Engineer: The target is a DUF2199 domain-containing protein from Streptomyces: MTTTTDSAIGQWLAESLDAPQAVWEDWRSGPYTMLPTGVRLDAVRIPAELVHAAADSAIHATVAEHLTAVLDGPVICDPARWYYALVPPQTSETWASGLARCLSRGAWLGVPRTDLTEHAPLHWCVPMEYPARLCDPGVVAALIERGHEQLTPEHTEFRRPR

The starting design is an 86-residue minibinder: GVKELIKAGEEAFKKYLKEEKEKPEDIPDEFVFVIDPEEITEEELAQIVKNLIDEVKNNGNLTPEQRAGIAHSIQLIIKHLKDLNK

Computed backbone of the complex, before any changes:
């Protein structure tokens, strides 16, 4: 990976704003910027416990390997709380899962510098491979459902009427 | 109101830059990485900034990493609030 590719990814992300220089200034002075969702991307905010259940691990390297293989798209994480799968803009218009919120127009998401891929409080769990490479929303929903299934008790209920 | 909190946040961030030289490794649970008007108002964001500033000033038990993360979150929220008010 060259710095030219990281710069192209950073610029693509920064173009969520009319004045992308503001993003580069944030990244020069610190590890994060704030980008509006709903412009170039939406973000599915997934509770960390669902991701860890789907990956059958809370070990960062194992989770990152699992998400790389399953999602094949960029994921930002605050691993104690949330994973943010980056999806196409307007995904929120068809997003049906009640287990995770799709952040879109009107919301703003913290986005780490492209070189923050480990051990920072907010970092790229799965880096963006090239500009505009995003997760498939259907695959993200399937991951969430798998995590939910792993946390859900078996369906043998002997005492709960409906 | 919000303008006073913006000034206080800028002062806290400048103090952080003078005192901290390391990247943060951990962020307290109260850090804000999402700003969504359906979840949080400008008034609530301003209150979060005030609470974060108080935490930086008054909690002697913060690690350098926690301090740095709080200061950076304050900076980003302040920038966002300034953009909304201009």

What does the site look like?

Analyst: It spans target strands carrying Tyr32, Met34, Arg45, Tyr84, Arg101 and Trp108, a helix carrying Asp26 and Ser29, and loops with Pro31 and Leu122. Every statement about binding here comes from a prediction, so structures and outcomes alike are computed rather than measured.

Engineer: The first mutant is p.Pro24Glu/p.Phe31Met, both at binder loop positions. How does it fare?

Analyst: The start has no reliable placement on the target, so its residues have no contacts to describe. The pair is predicted to be tolerated, with no real gain. The pose stays uncertain, and the start remains the running best.

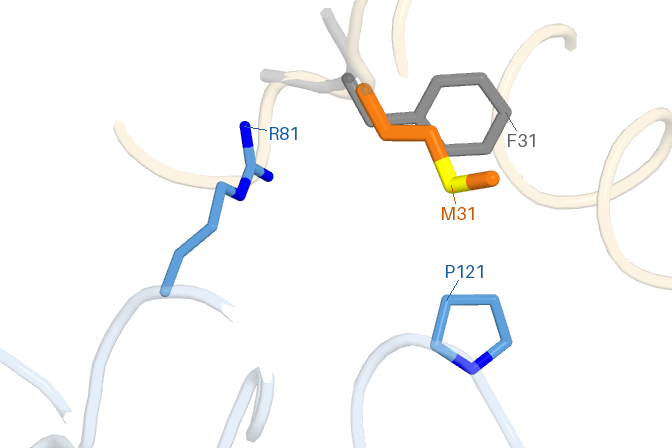
The p.Phe31Met substitution near target Arg81 and Pro121, with the old side chain gray, the new one orange and target residues blue. In every panel, a dashed line is a polar contact in that particular model; the discussion ignores those that don't recur across predictions.

Engineer: What about p.Leu76Asp, in the binder's third helix?

Analyst: It underperforms in silico. Aspartate generally suits helices poorly, which may contribute, but there is no trustworthy pose to interpret.

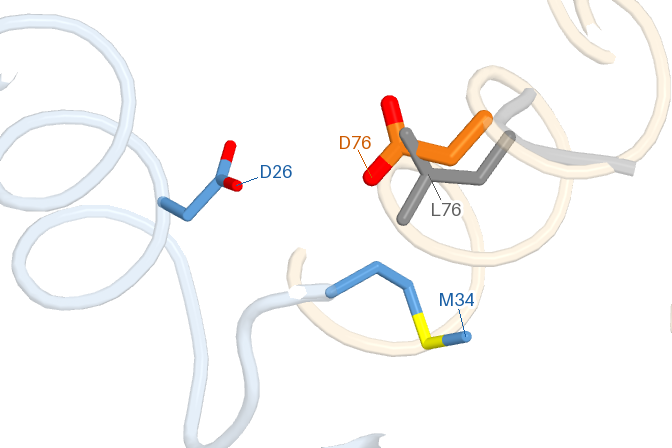
The p.Leu76Asp substitution near target Asp26 and Met34, with the old binder laid onto the new pose.

Engineer: And p.Ile27Glu/p.His80Trp, in a loop and the third helix respectively?

Analyst: The calculation is about neutral on this pair. The binder still finds no definite position, and neither substitution is kept.

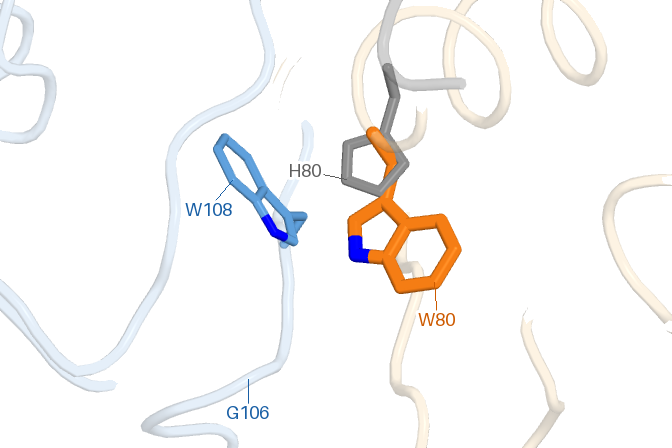
The p.His80Trp substitution near target Gly106 and Trp108.

Engineer: How does the loop pair p.Glu25Ser/p.Pro37Val do?

Analyst: It is predicted to bind worse than the start. With the placement unresolved, contacts cannot say why.

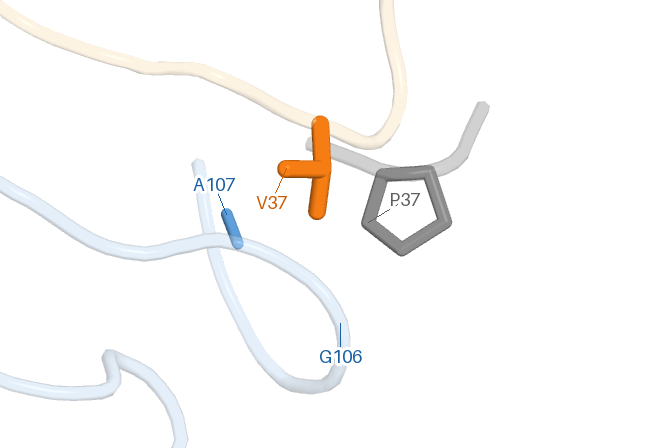
The p.Pro37Val substitution beside target Gly106 and Ala107.

Engineer: Suppose a loop acid becomes a large aromatic, as in p.Asp36Trp.

Analyst: That is disfavored by the calculation, again without a dependable pose.

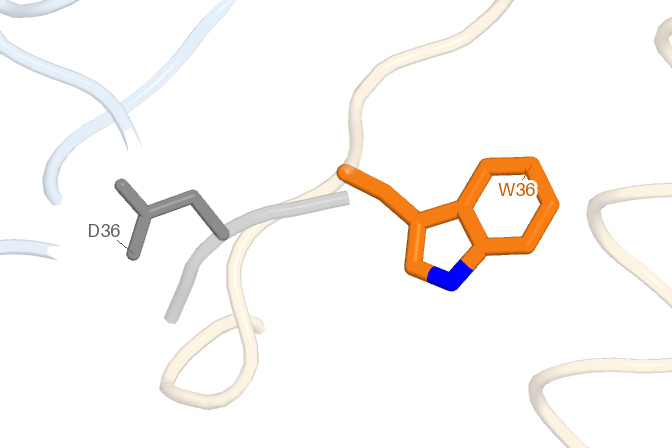
The p.Asp36Trp substitution, with the old binder laid onto the new pose and no target residue close enough to draw.

Engineer: And lysine there, with a helix substitution, in p.Asp36Lys/p.His80Tyr?

Analyst: This mutant also underperforms the start in silico. Its placement is uncertain, and the two effects cannot be separated.

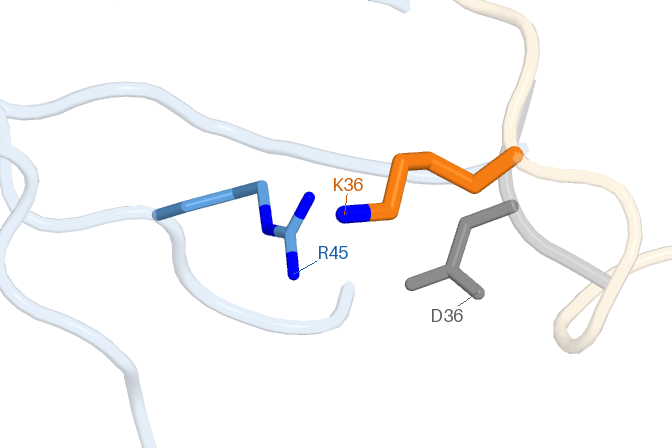
The p.Asp36Lys substitution near target Arg45, with the old binder laid onto the new pose.

Engineer: What does p.Glu39His do, further along that loop?

Analyst: It is predicted to be damaging. It removes a negative charge, but no credible pose links that to the result. The start is still the running best.

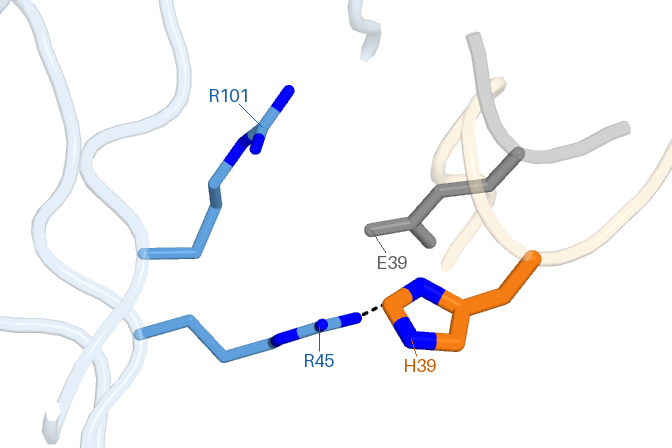
The p.Glu39His substitution near target Arg45 and Arg101.

Engineer: What about p.Phe33Tyr, which adds a hydroxyl to a loop residue?

Analyst: It outperforms the start by a wide margin in silico and becomes the running best. The binder now has a well-defined pose. Its Tyr33 rests against target Tyr32, Asp78 and Leu122, and forms a backbone-to-backbone hydrogen bond with target Gly110. Plausibly, tyrosine suits a partly polar pocket by pairing a ring for packing with a polar tip.

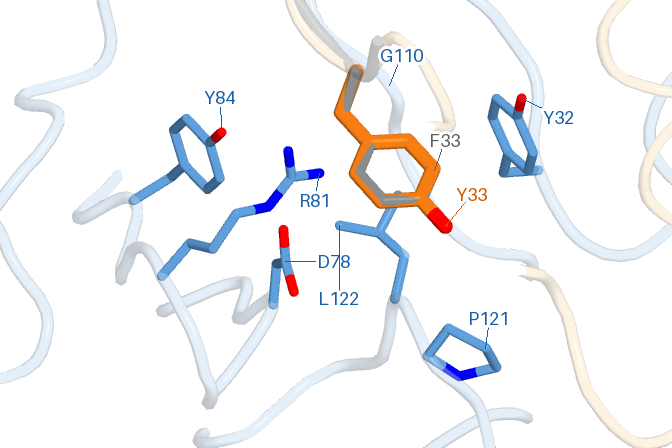
The p.Phe33Tyr substitution among target Tyr32, Asp78, Tyr84, Gly110 and Leu122.

Engineer: On that background, what happens with p.Glu38Ser/p.Glu39Lys?

Analyst: Both loop glutamates form salt bridges with target Arg101, and Glu39 also pairs with target Arg45. The mutant is predicted to bind far worse, and the defined pose is lost. Removing two acids and putting a lysine near arginines probably turns attraction into repulsion.

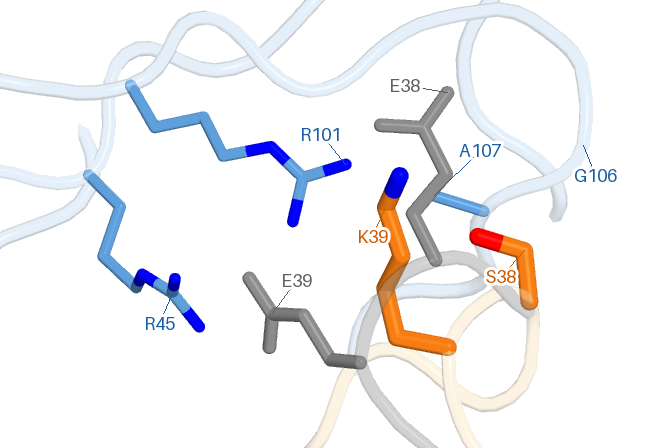
The p.Glu38Ser/p.Glu39Lys mutant laid onto the earlier pose, near target Arg45 and Arg101.

Engineer: And another loop glutamate, with p.Glu20Gly?

Analyst: Binder Glu20 has no consistent contact with the target. Its replacement is predicted to be tolerated, leaving the running best unchanged. Glycine makes no lasting contact either, which probably explains the indifference.

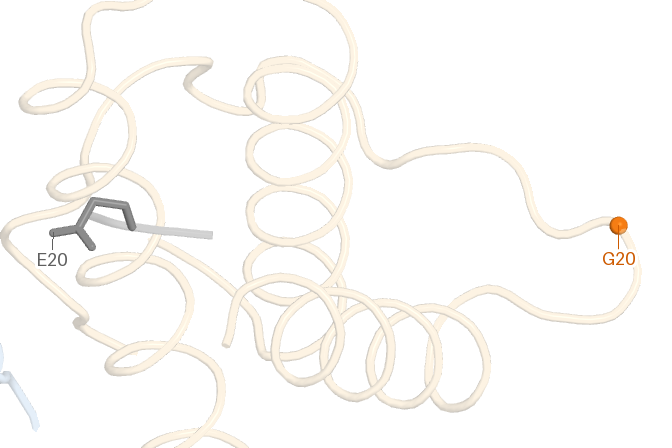
The p.Glu20Gly substitution, with the old binder laid onto the new pose and no target residue within drawing range.

Engineer: How about p.Tyr33Gln/p.His72Phe?

Analyst: Binder Tyr33 occupies the pocket just described. His72, in the third helix, lies against target Asp26, Gly30, Pro31 and Tyr32, and hydrogen-bonds to that tyrosine's backbone. The calculation strongly disfavors the pair.

Gln33 keeps the backbone bond and adds hydrogen bonds to target Asp78 and Tyr84, but Phe72 touches only target Gly30 and Pro31. The binder's loop gains some contacts, while its Leu76 loses target Asp26, Tyr32 and Thr33. The helix may loosen because phenylalanine cannot make histidine's hydrogen bond, though losing the ring at position 33 could matter too.

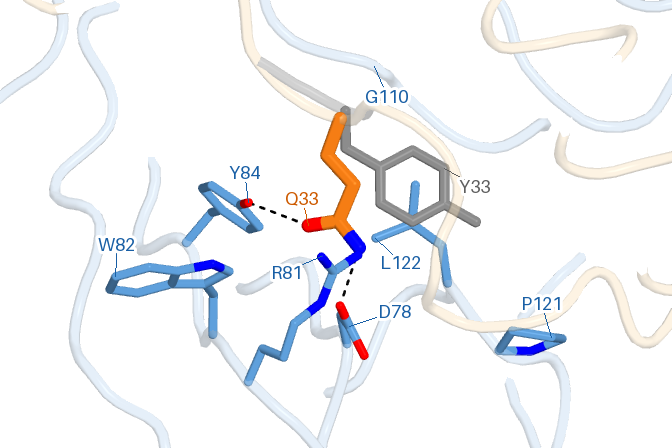
The p.Tyr33Gln substitution among target Asp78, Tyr84, Gly110 and Leu122.

Engineer: What does p.Glu39Ala do alone?

Analyst: Binder Glu39 bridges target Arg45 and Arg101. Trimming it is predicted to be severely damaging, and the binder no longer settles in a clear position. Alanine brings neither bulk nor positive charge, so losing those salt bridges seems sufficient to do the harm.

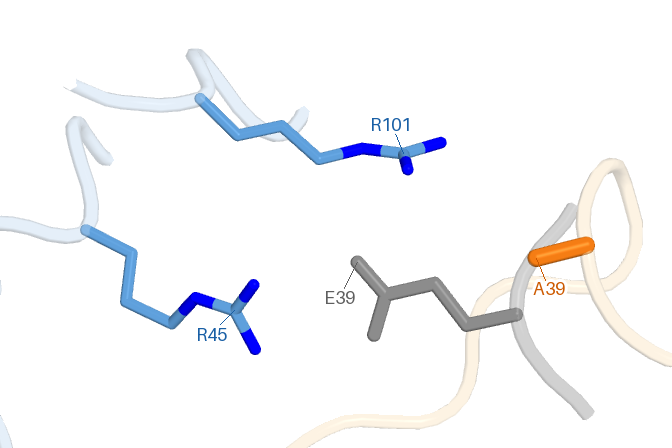
The p.Glu39Ala substitution beside target Arg45 and Arg101.

Engineer: And p.Tyr33Phe/p.Ser73Asn?

Analyst: Binder Tyr33 contacts target Tyr32, Asp78 and Leu122, while Ser73, in the third helix, only grazes target Tyr32. This mutant underperforms heavily in silico. Phe33 keeps the backbone bond and most packing, but touches target Pro121 instead of Asp78. Asn73 has no stable contact, and binder His72 loses target Asp26. The missing hydroxyl is the likelier cause, given the earlier single substitution at position 33, but Asn73 may contribute.

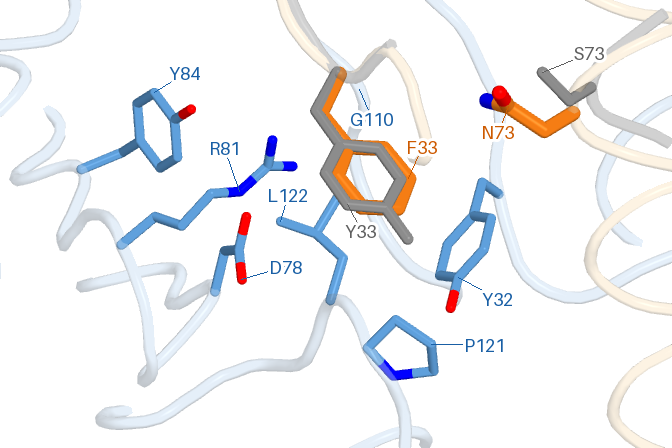
The p.Tyr33Phe/p.Ser73Asn pair with target Tyr32, Asp78, Pro121 and Leu122.

Engineer: What about p.Ile35Ser/p.His72Asn?

Analyst: Ile35, in the binder's loop, leans on target Met34 and pairs its backbone with that of target Trp108. His72 holds the backbone of target Tyr32. Predicted binding is far worse, and no reliable pose remains. Smaller polar side chains probably give up packing at both places, though neither substitution can be singled out.

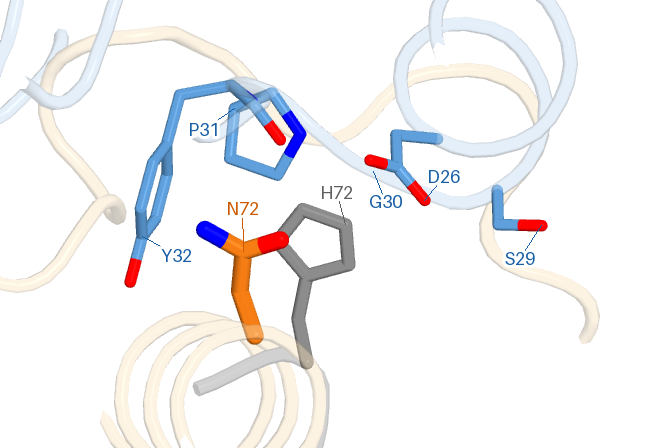
The p.His72Asn substitution near target Asp26, Gly30, Pro31 and Tyr32, with the mutant laid onto the earlier pose.

Engineer: How does p.Ile27Leu/p.Ser73Ala compare?

Analyst: Binder Ile27 just brushes target Pro121, as Ser73 does target Tyr32. The mutant comes out about level in silico and is not carried forward. Leu27 now meets target Tyr32, Ala73 has no steady partner, and binder Lys23 and Pro24 reach target Arg28 and Gly30. Meanwhile, binder Tyr33 and His72 lose packing on target Asp78 and Tyr32, respectively. The gains and losses may cancel.

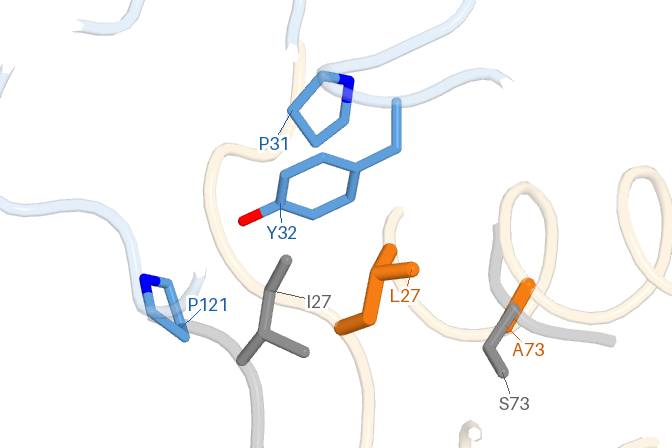
The p.Ile27Leu/p.Ser73Ala pair near target Pro31, Tyr32 and Pro121.

Engineer: And p.Glu20Gly/p.Glu22Val?

Analyst: Neither loop glutamate holds a steady contact with the target. The pair is predicted to be advantageous and joins Tyr33 in the running best. Val22 nestles against target Ser29, Gly30 and Pro31, while Gly20 skims target Arg28 and Ser29. Binder Leu17 gains target Ser29, and binder Pro24 gains target Pro31 and Leu116.

Since p.Glu20Gly alone changes little, valine probably drives the gain by offering a compact nonpolar surface, perhaps helped by glycine's flexibility. Some packing is lost elsewhere, including that of binder Tyr33 on target Asp78, so that contact alone is unlikely to explain tyrosine's advantage.

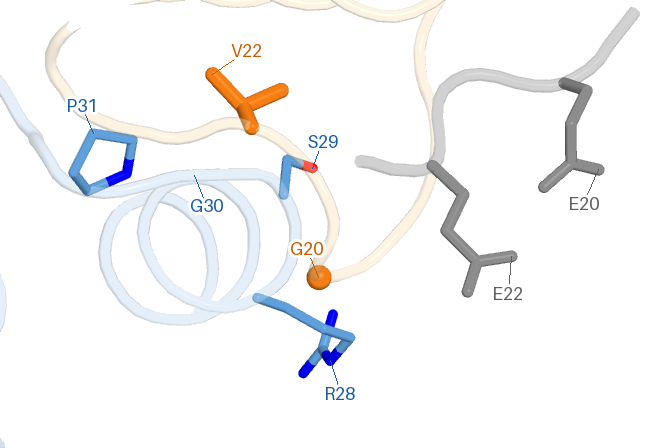
The p.Glu20Gly/p.Glu22Val pair near target Arg28, Ser29, Gly30 and Pro31, with the old binder laid onto the new pose.

Engineer: What happens with p.Val34Trp?

Analyst: Val34, in the binder's loop, sits against target Tyr84 and Leu103. Tryptophan is disfavored by the calculation, so valine stays. The new ring touches target Arg45 and Tyr84 but loses Leu103, while binder Asp36 and Pro37 gain packing on target Arg101 and Ala107. It may be too bulky for valine's niche, and could crowd an arginine that binder Glu39 pairs with.

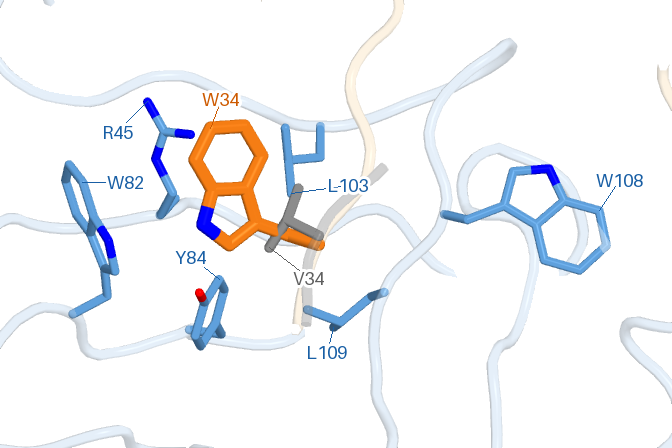
The p.Val34Trp substitution among target Arg45, Tyr84, Leu103 and Trp108.

Engineer: And p.His80Val, in the third helix?

Analyst: Binder His80 lies against target Trp108 and hydrogen-bonds to it. The mutant is predicted to bind better and becomes the running best. Val80 gives up that bond but contacts both Met34 and Trp108 of the target. Binder Asp36 regains target Ala107, while binder Lys79 loses target Trp108. A small hydrophobic side chain seems to fit this nonpolar patch better. The earlier tryptophan and tyrosine here say little, as both accompany other substitutions in binders without a clear pose.

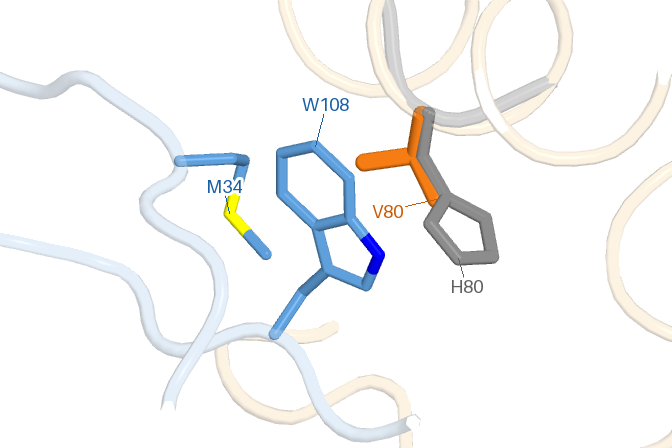
The p.His80Val substitution beside target Met34 and Trp108.

Engineer: Which design is best overall?

Analyst: The one carrying p.Glu20Gly/p.Glu22Val/p.Phe33Tyr/p.His80Val, which is predicted to bind far better than the start, with a confidently modelled interface: GVKELIKAGEEAFKKYLKEGKVKPEDIPDEFVYVIDPEEITEEELAQIVKNLIDEVKNNGNLTPEQRAGIAHSIQLIIKVLKDLNK

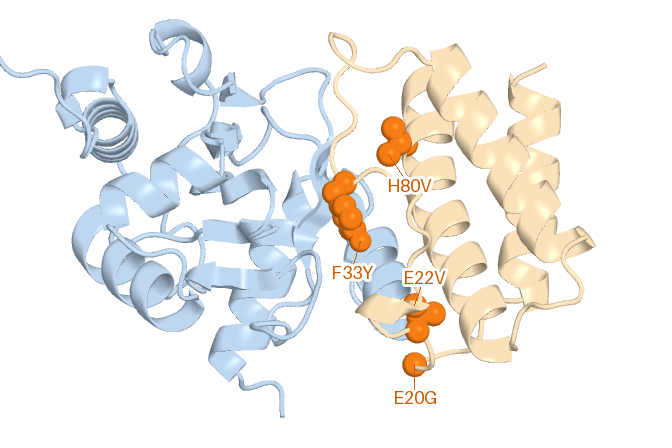
The whole final complex, with the target pale blue, the binder pale orange and side chains that differ from the start as orange spheres.

Engineer: So what does this target want from a binder?

Analyst: The predictions favor a loop whose backbone pairs with target Trp108 and Gly110, with tyrosine at binder position 33, a compact valine at 34 and isoleucine at 35. Acids should follow at 36, 38 and especially 39, facing target Arg101 and Arg45.

On the binder's third helix, they favor keeping His72 bonded to the backbone of target Tyr32 and placing valine at 80 against target Met34 and Trp108. Between these, binder Leu76 supplies hydrophobic packing and Lys79 forms a salt bridge with target Asp26. Binder Gly20 and Val22 extend the final interface through backbone bonds to target Arg28 and Ser29.

The calculations argue against removing the charge at binder position 39, putting a bulky ring at 34, and combinations that replace Tyr33, Ile35 or His72.